# Side-chain replacements in a nanobody against a Treponema DUF6922 protein

The target is a DUF6922 domain-containing protein from Treponema.

Target sequence: MFFADYETHKKEQISQSILWEYDTKAPDWDWNIMSKIVVARVLEYGRPEDYYAMFQLYGGFERVKNIVVQIPHLSPKELNWSCLLFDLKKEDFLCCKRTLSRKLHLNC

Starting nanobody, numbered sequentially rather than by an antibody scheme: QLQLVESGGGLVQAGGSMRLSCAASGSFRFSPDGWHRQAPGKQRELVAAIFLETTKYDDSVKGRFTISRDNTKNTVYLQMNSLKVEDTAVYYCARITWSRGLNMYWGQGTQVTVSS

All structures and effects on binding described here are computed predictions, not laboratory measurements.

## Valine in place of Ile96

Ile96, in the nanobody's CDR3 loop, rests against the target's Trp81. With valine, the variant ranks about the same as the starting design, which remains the baseline. Valine still reaches Trp81, suggesting that isoleucine's extra carbon is dispensable. Contact with target Leu84 shifts from the binder's Ala49 to its Leu46.

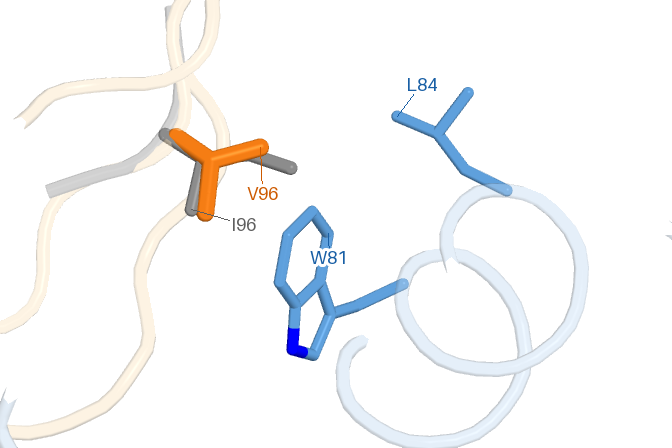
Valine (orange) in place of Ile96 (gray), with the target's Trp81 and Leu84 in blue. Here and below, any dashes link polar atoms that lie close in one sampled model; some don't hold up in repeat predictions, and the text doesn't count them.

## Glutamate in place of Phe51

Phe51 in CDR2 lies against the target's Phe2 and Phe3. Predicted affinity decreases with glutamate, and the baseline stands. No reliable binding pose emerges, but a carboxylate is probably a poor partner for two nonpolar rings.

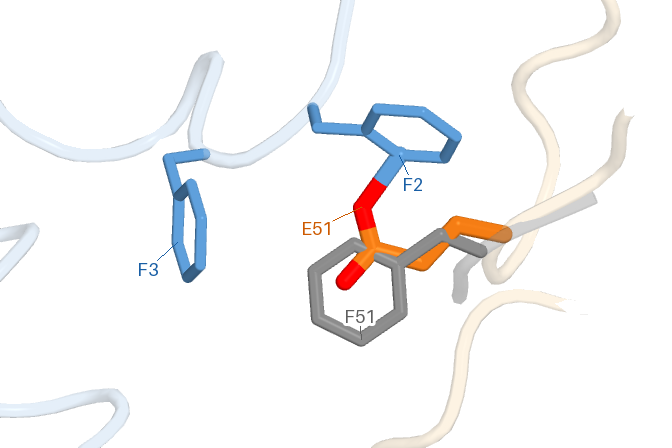
Glutamate in place of Phe51, with target Phe2 and Phe3.

## Glutamate in place of Lys56

Lys56 in CDR2 touches the target's Phe2, hydrogen-bonds to the backbone of its Leu84 and Leu85, and forms a salt bridge with its Asp87. The glutamate variant ranks worse and is dropped. Its placement is uncertain, though reversing the charge would be expected to remove the hydrogen-bond donor and repel Asp87.

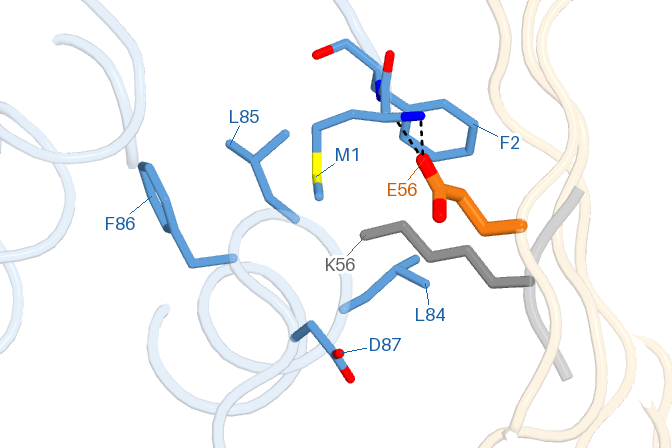
Glutamate in place of Lys56, with target residues including Phe2, Leu84, Leu85 and Asp87.

## Lysine in place of Pro32 and leucine in place of Ile50

Pro32 in CDR1 sits against target Trp81, while Ile50 in CDR2 only grazes target Phe2. This variant is expected to be a weaker binder, so neither replacement is kept. The complex cannot be modelled with confidence. Burying a charge beside Trp81 may be costly, but the two effects cannot be separated.

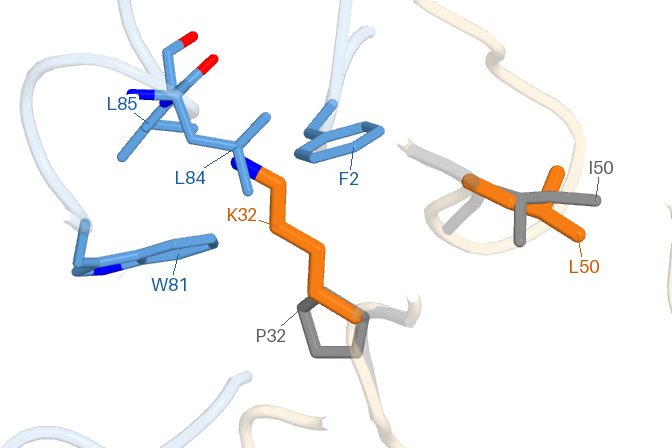
Lysine in place of Pro32 and leucine in place of Ile50, laid onto the baseline's pose, with target Phe2, Trp81, Leu84 and Leu85.

## Phenylalanine in place of Met104

Met104 in CDR3 has no consistent contact with the target. With phenylalanine, predicted affinity increases, and this variant becomes the baseline. The new ring meets target Trp81, probably covering that flat surface better than flexible methionine can.

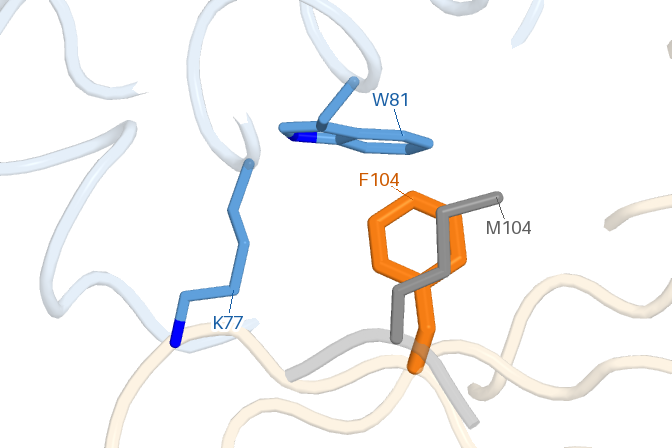
Phenylalanine in place of Met104, with target Lys77 and Trp81.

## Leucine in place of Phe51

This replacement puts an aliphatic side chain where Phe51 meets the target's Phe2 and Phe3. It ranks worse, and phenylalanine stays. Leucine touches both rings, and binder Phe30 gains contact with target Pro48, but binder Trp98 loses its hydrogen bond to target Tyr51. Hydrophobicity alone seems insufficient here, and the ring's size and shape may matter.

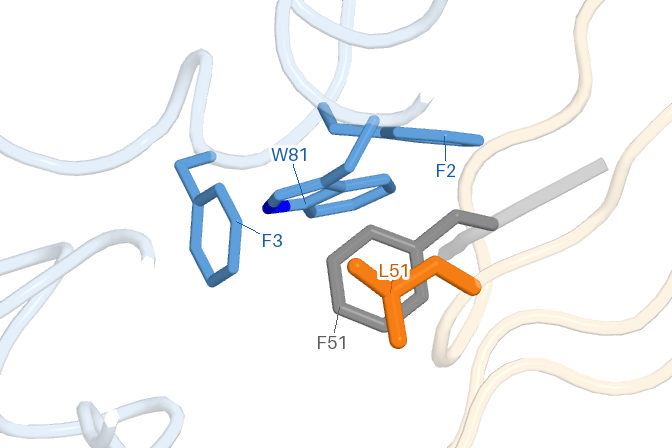
Leucine in place of Phe51, with target Phe2, Phe3 and Trp81.

## Isoleucine in place of Ala49

The methyl group of Ala49 in CDR2 contacts target Leu84. Isoleucine lowers predicted affinity and is not retained. There is no dependable pose to inspect, but the site may be too tight for a larger, branched side chain.

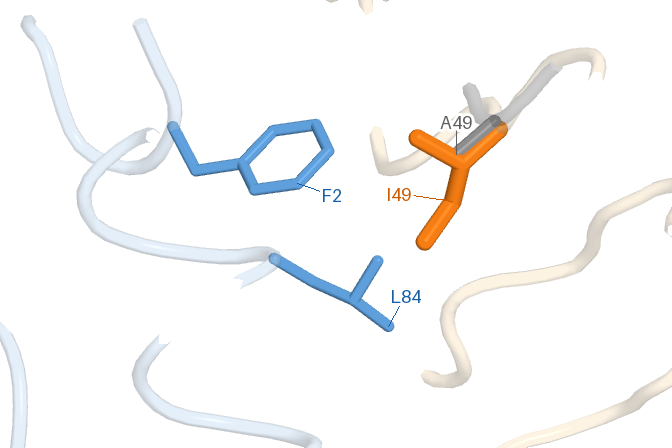
Isoleucine in place of Ala49, with target Phe2 and Leu84.

## Tyrosine in place of Gly101

Gly101 in CDR3 lightly brushes the target's Glu44 and Tyr45. The tyrosine variant ranks worse, leaving the baseline unchanged. How it would dock is unclear. Glycine permits backbone angles that other residues disfavor, and the loop may need that freedom.

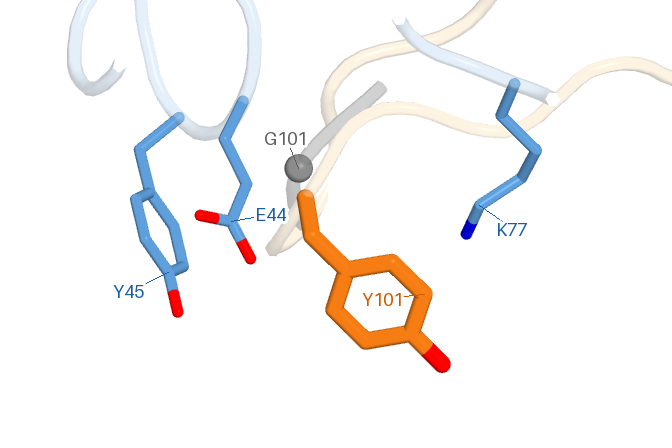
Tyrosine in place of Gly101, with target Glu44, Tyr45 and Lys77.

## Aspartate in place of Ser99

Ser99 in CDR3 makes only marginal contact with target Arg47. The aspartate variant is expected to be a stronger binder and becomes the baseline, carrying Phe104 with it. Asp99 has no stable partner, although binder Lys56 picks up a packing contact with target Asp87. Attraction toward the positive Arg47 is plausible, but the contacts do not establish it.

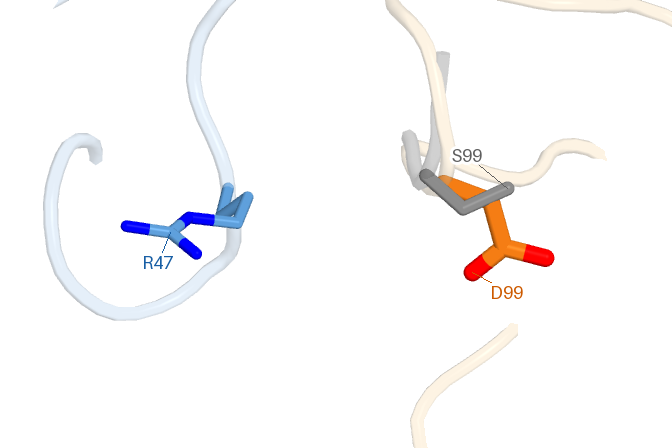
Aspartate in place of Ser99, with target Arg47.

## Glutamate in place of Phe51, alongside Asp99 and Phe104

In the updated baseline, Phe51 still leans on the target's Phe2 and Phe3. Glutamate now ranks far worse and is discarded. Again the pose is unresolved, and the likely cost is trading aromatic packing for a charge in nonpolar surroundings.

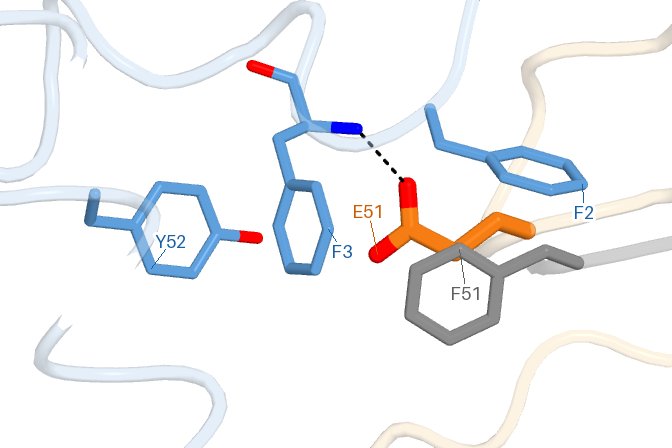
Glutamate in place of Phe51, with target Phe2, Phe3 and Tyr52.

## Arginine in place of Gly101

Arginine adds a long, positive side chain where Gly101 skims the target's Glu44 and Tyr45. Predicted affinity decreases, so glycine remains.

Arg101 forms a salt bridge with Glu44 and contacts Tyr45, but lies near the target's positive Lys77. Binder Thr54 also loses its hydrogen bond to the backbone of target Met1, and binder Trp98 loses contact with target Phe3. Repulsion may contribute, but since uncharged tyrosine also ranks worse, a need for glycine's small size or flexibility better fits both results.

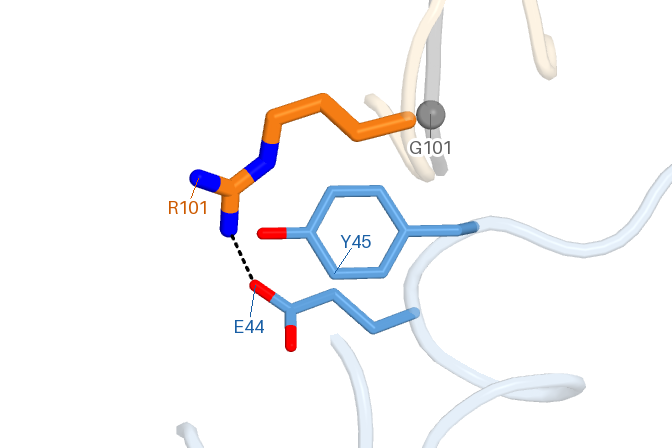
Arginine in place of Gly101, with target Glu44 and Tyr45.

## Valine in place of Ile50

Ile50 in CDR2 scarcely reaches target Phe2. Shortening it to valine leaves the ranking about the same, and the baseline is kept. Valine is equally peripheral, which probably explains the tolerance. A salt bridge appears between binder Asp99 and target Arg47 without a clear benefit.

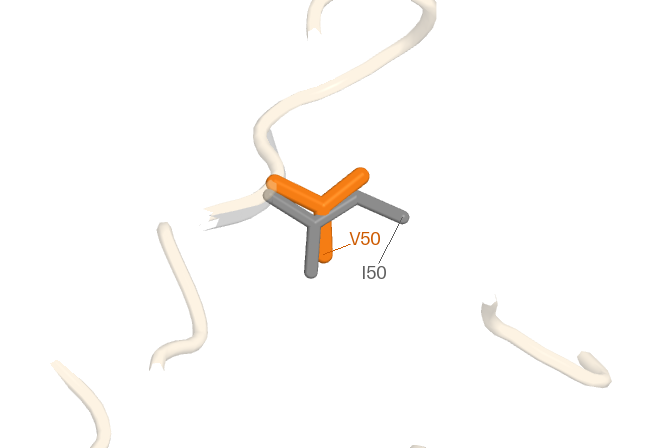
Valine in place of Ile50, with no target residue near enough to draw.

## Aspartate in place of Phe30 and glutamine in place of Asn103

Phe30 in CDR1 has no lasting target contact, and Asn103 in CDR3 just brushes target Lys77. Together the replacements rank better, and both join the baseline.

Asp30 likewise lacks a regular partner, and Gln103 only grazes Lys77. Binder Asp99 gains the salt bridge to target Arg47, but that also appears in the preceding variant without improving its rank. The contacts therefore leave the gain unexplained, and neither replacement can be credited alone.

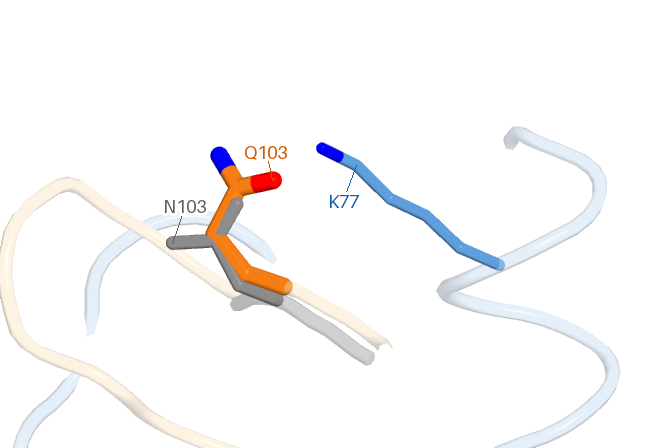
Glutamine in place of Asn103, with target Lys77.

## Valine in place of Pro32

Pro32 in CDR1 contacts the target's Trp81. Predicted affinity increases with valine, which is carried into the baseline. Val32 touches both Trp81 and target Phe2, and binder Ala49 now reaches Phe2 as well. A compact, branched hydrophobic group seems to fill the space between these aromatic residues better than proline does.

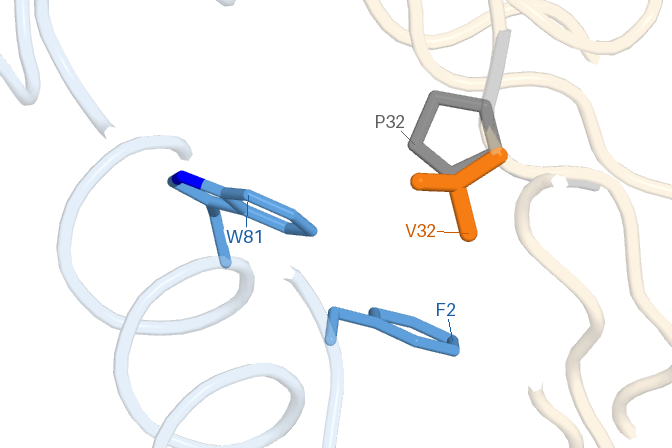
Valine in place of Pro32, with target Phe2 and Trp81.

## Leucine in place of both Val32 and Phe51

Val32 sits against the target's Phe2 and Trp81, and Phe51 against its Phe2 and Phe3. With two leucines, the variant is expected to be a weaker binder and is set aside.

Both leucines keep those partners, yet binder Lys56 loses its hydrogen bond to the backbone of target Leu85. Binder Trp98 also loses its contact with target Phe3 and its hydrogen bond to target Tyr51. Leu51 alone ranks worse on an earlier baseline and loses that same Tyr51 bond, so it may account for the decline. The effect of Leu32 remains unknown.

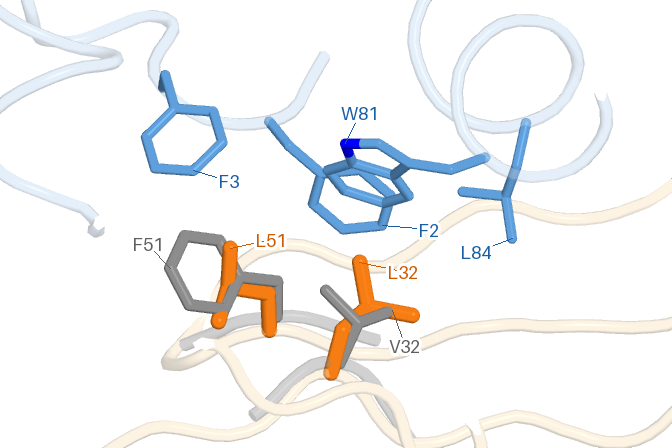
Leucine in place of both Val32 and Phe51, with target Phe2, Phe3, Trp81 and Leu84.

## Valine in place of Ile50, alongside Asp30, Val32 and Gln103

Ile50 still makes only glancing contact with target Phe2. Predicted affinity is essentially unchanged with valine, so isoleucine stays. Valine's contact is just as faint, again suggesting that the extra carbon contributes little.

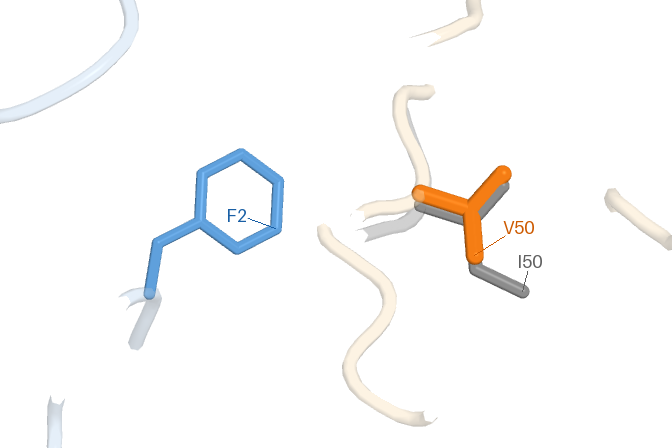
Valine in place of Ile50, with target Phe2.

## The resulting design

The best design combines aspartate in place of Phe30, valine in place of Pro32, aspartate in place of Ser99, glutamine in place of Asn103 and phenylalanine in place of Met104. It ranks far better than the start, and its interface is predicted with confidence.

Final sequence: QLQLVESGGGLVQAGGSMRLSCAASGSFRDSVDGWHRQAPGKQRELVAAIFLETTKYDDSVKGRFTISRDNTKNTVYLQMNSLKVEDTAVYYCARITWDRGLQFYWGQGTQVTVSS

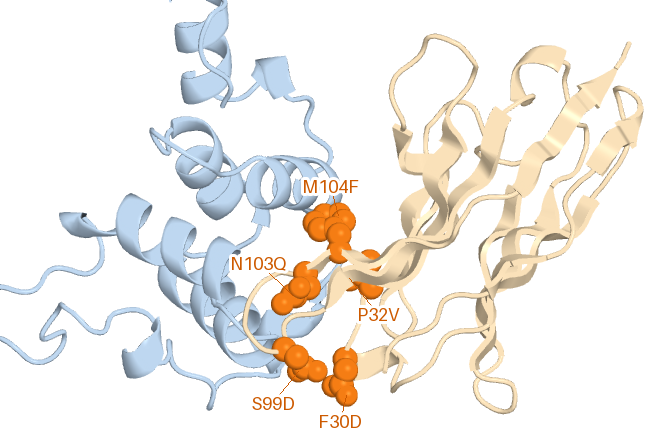
The final complex, with the target in pale blue, the binder in pale orange and the side chains that differ from the start as orange spheres.

## What this target wants from a binder

The predictions favor close-fitting nonpolar cover for the target's Phe2, Phe3, Trp81 and Leu84. On the binder, that means phenylalanine at 51 and 104, valine at 32, a small alanine at 49, and isoleucine or valine at 96. Binder Trp98 and Leu102, neither of which is varied, also contact Trp81. Trp98 hydrogen-bonds to target Tyr51, and the backbone of Leu102 to target Glu44 and Lys77.

Around this patch, the predictions favor complementary charges, with binder Lys56 facing target Asp87 and binder Asp99 near target Arg47. The binder's Asp30 and Gln103 are supported only as a pair, while position 50 accepts isoleucine or valine.

The predictions disfavor glutamate or leucine at binder position 51, charge reversal at 56, and added bulk at 49 or 101, even when a large residue at 101 brings a new salt bridge.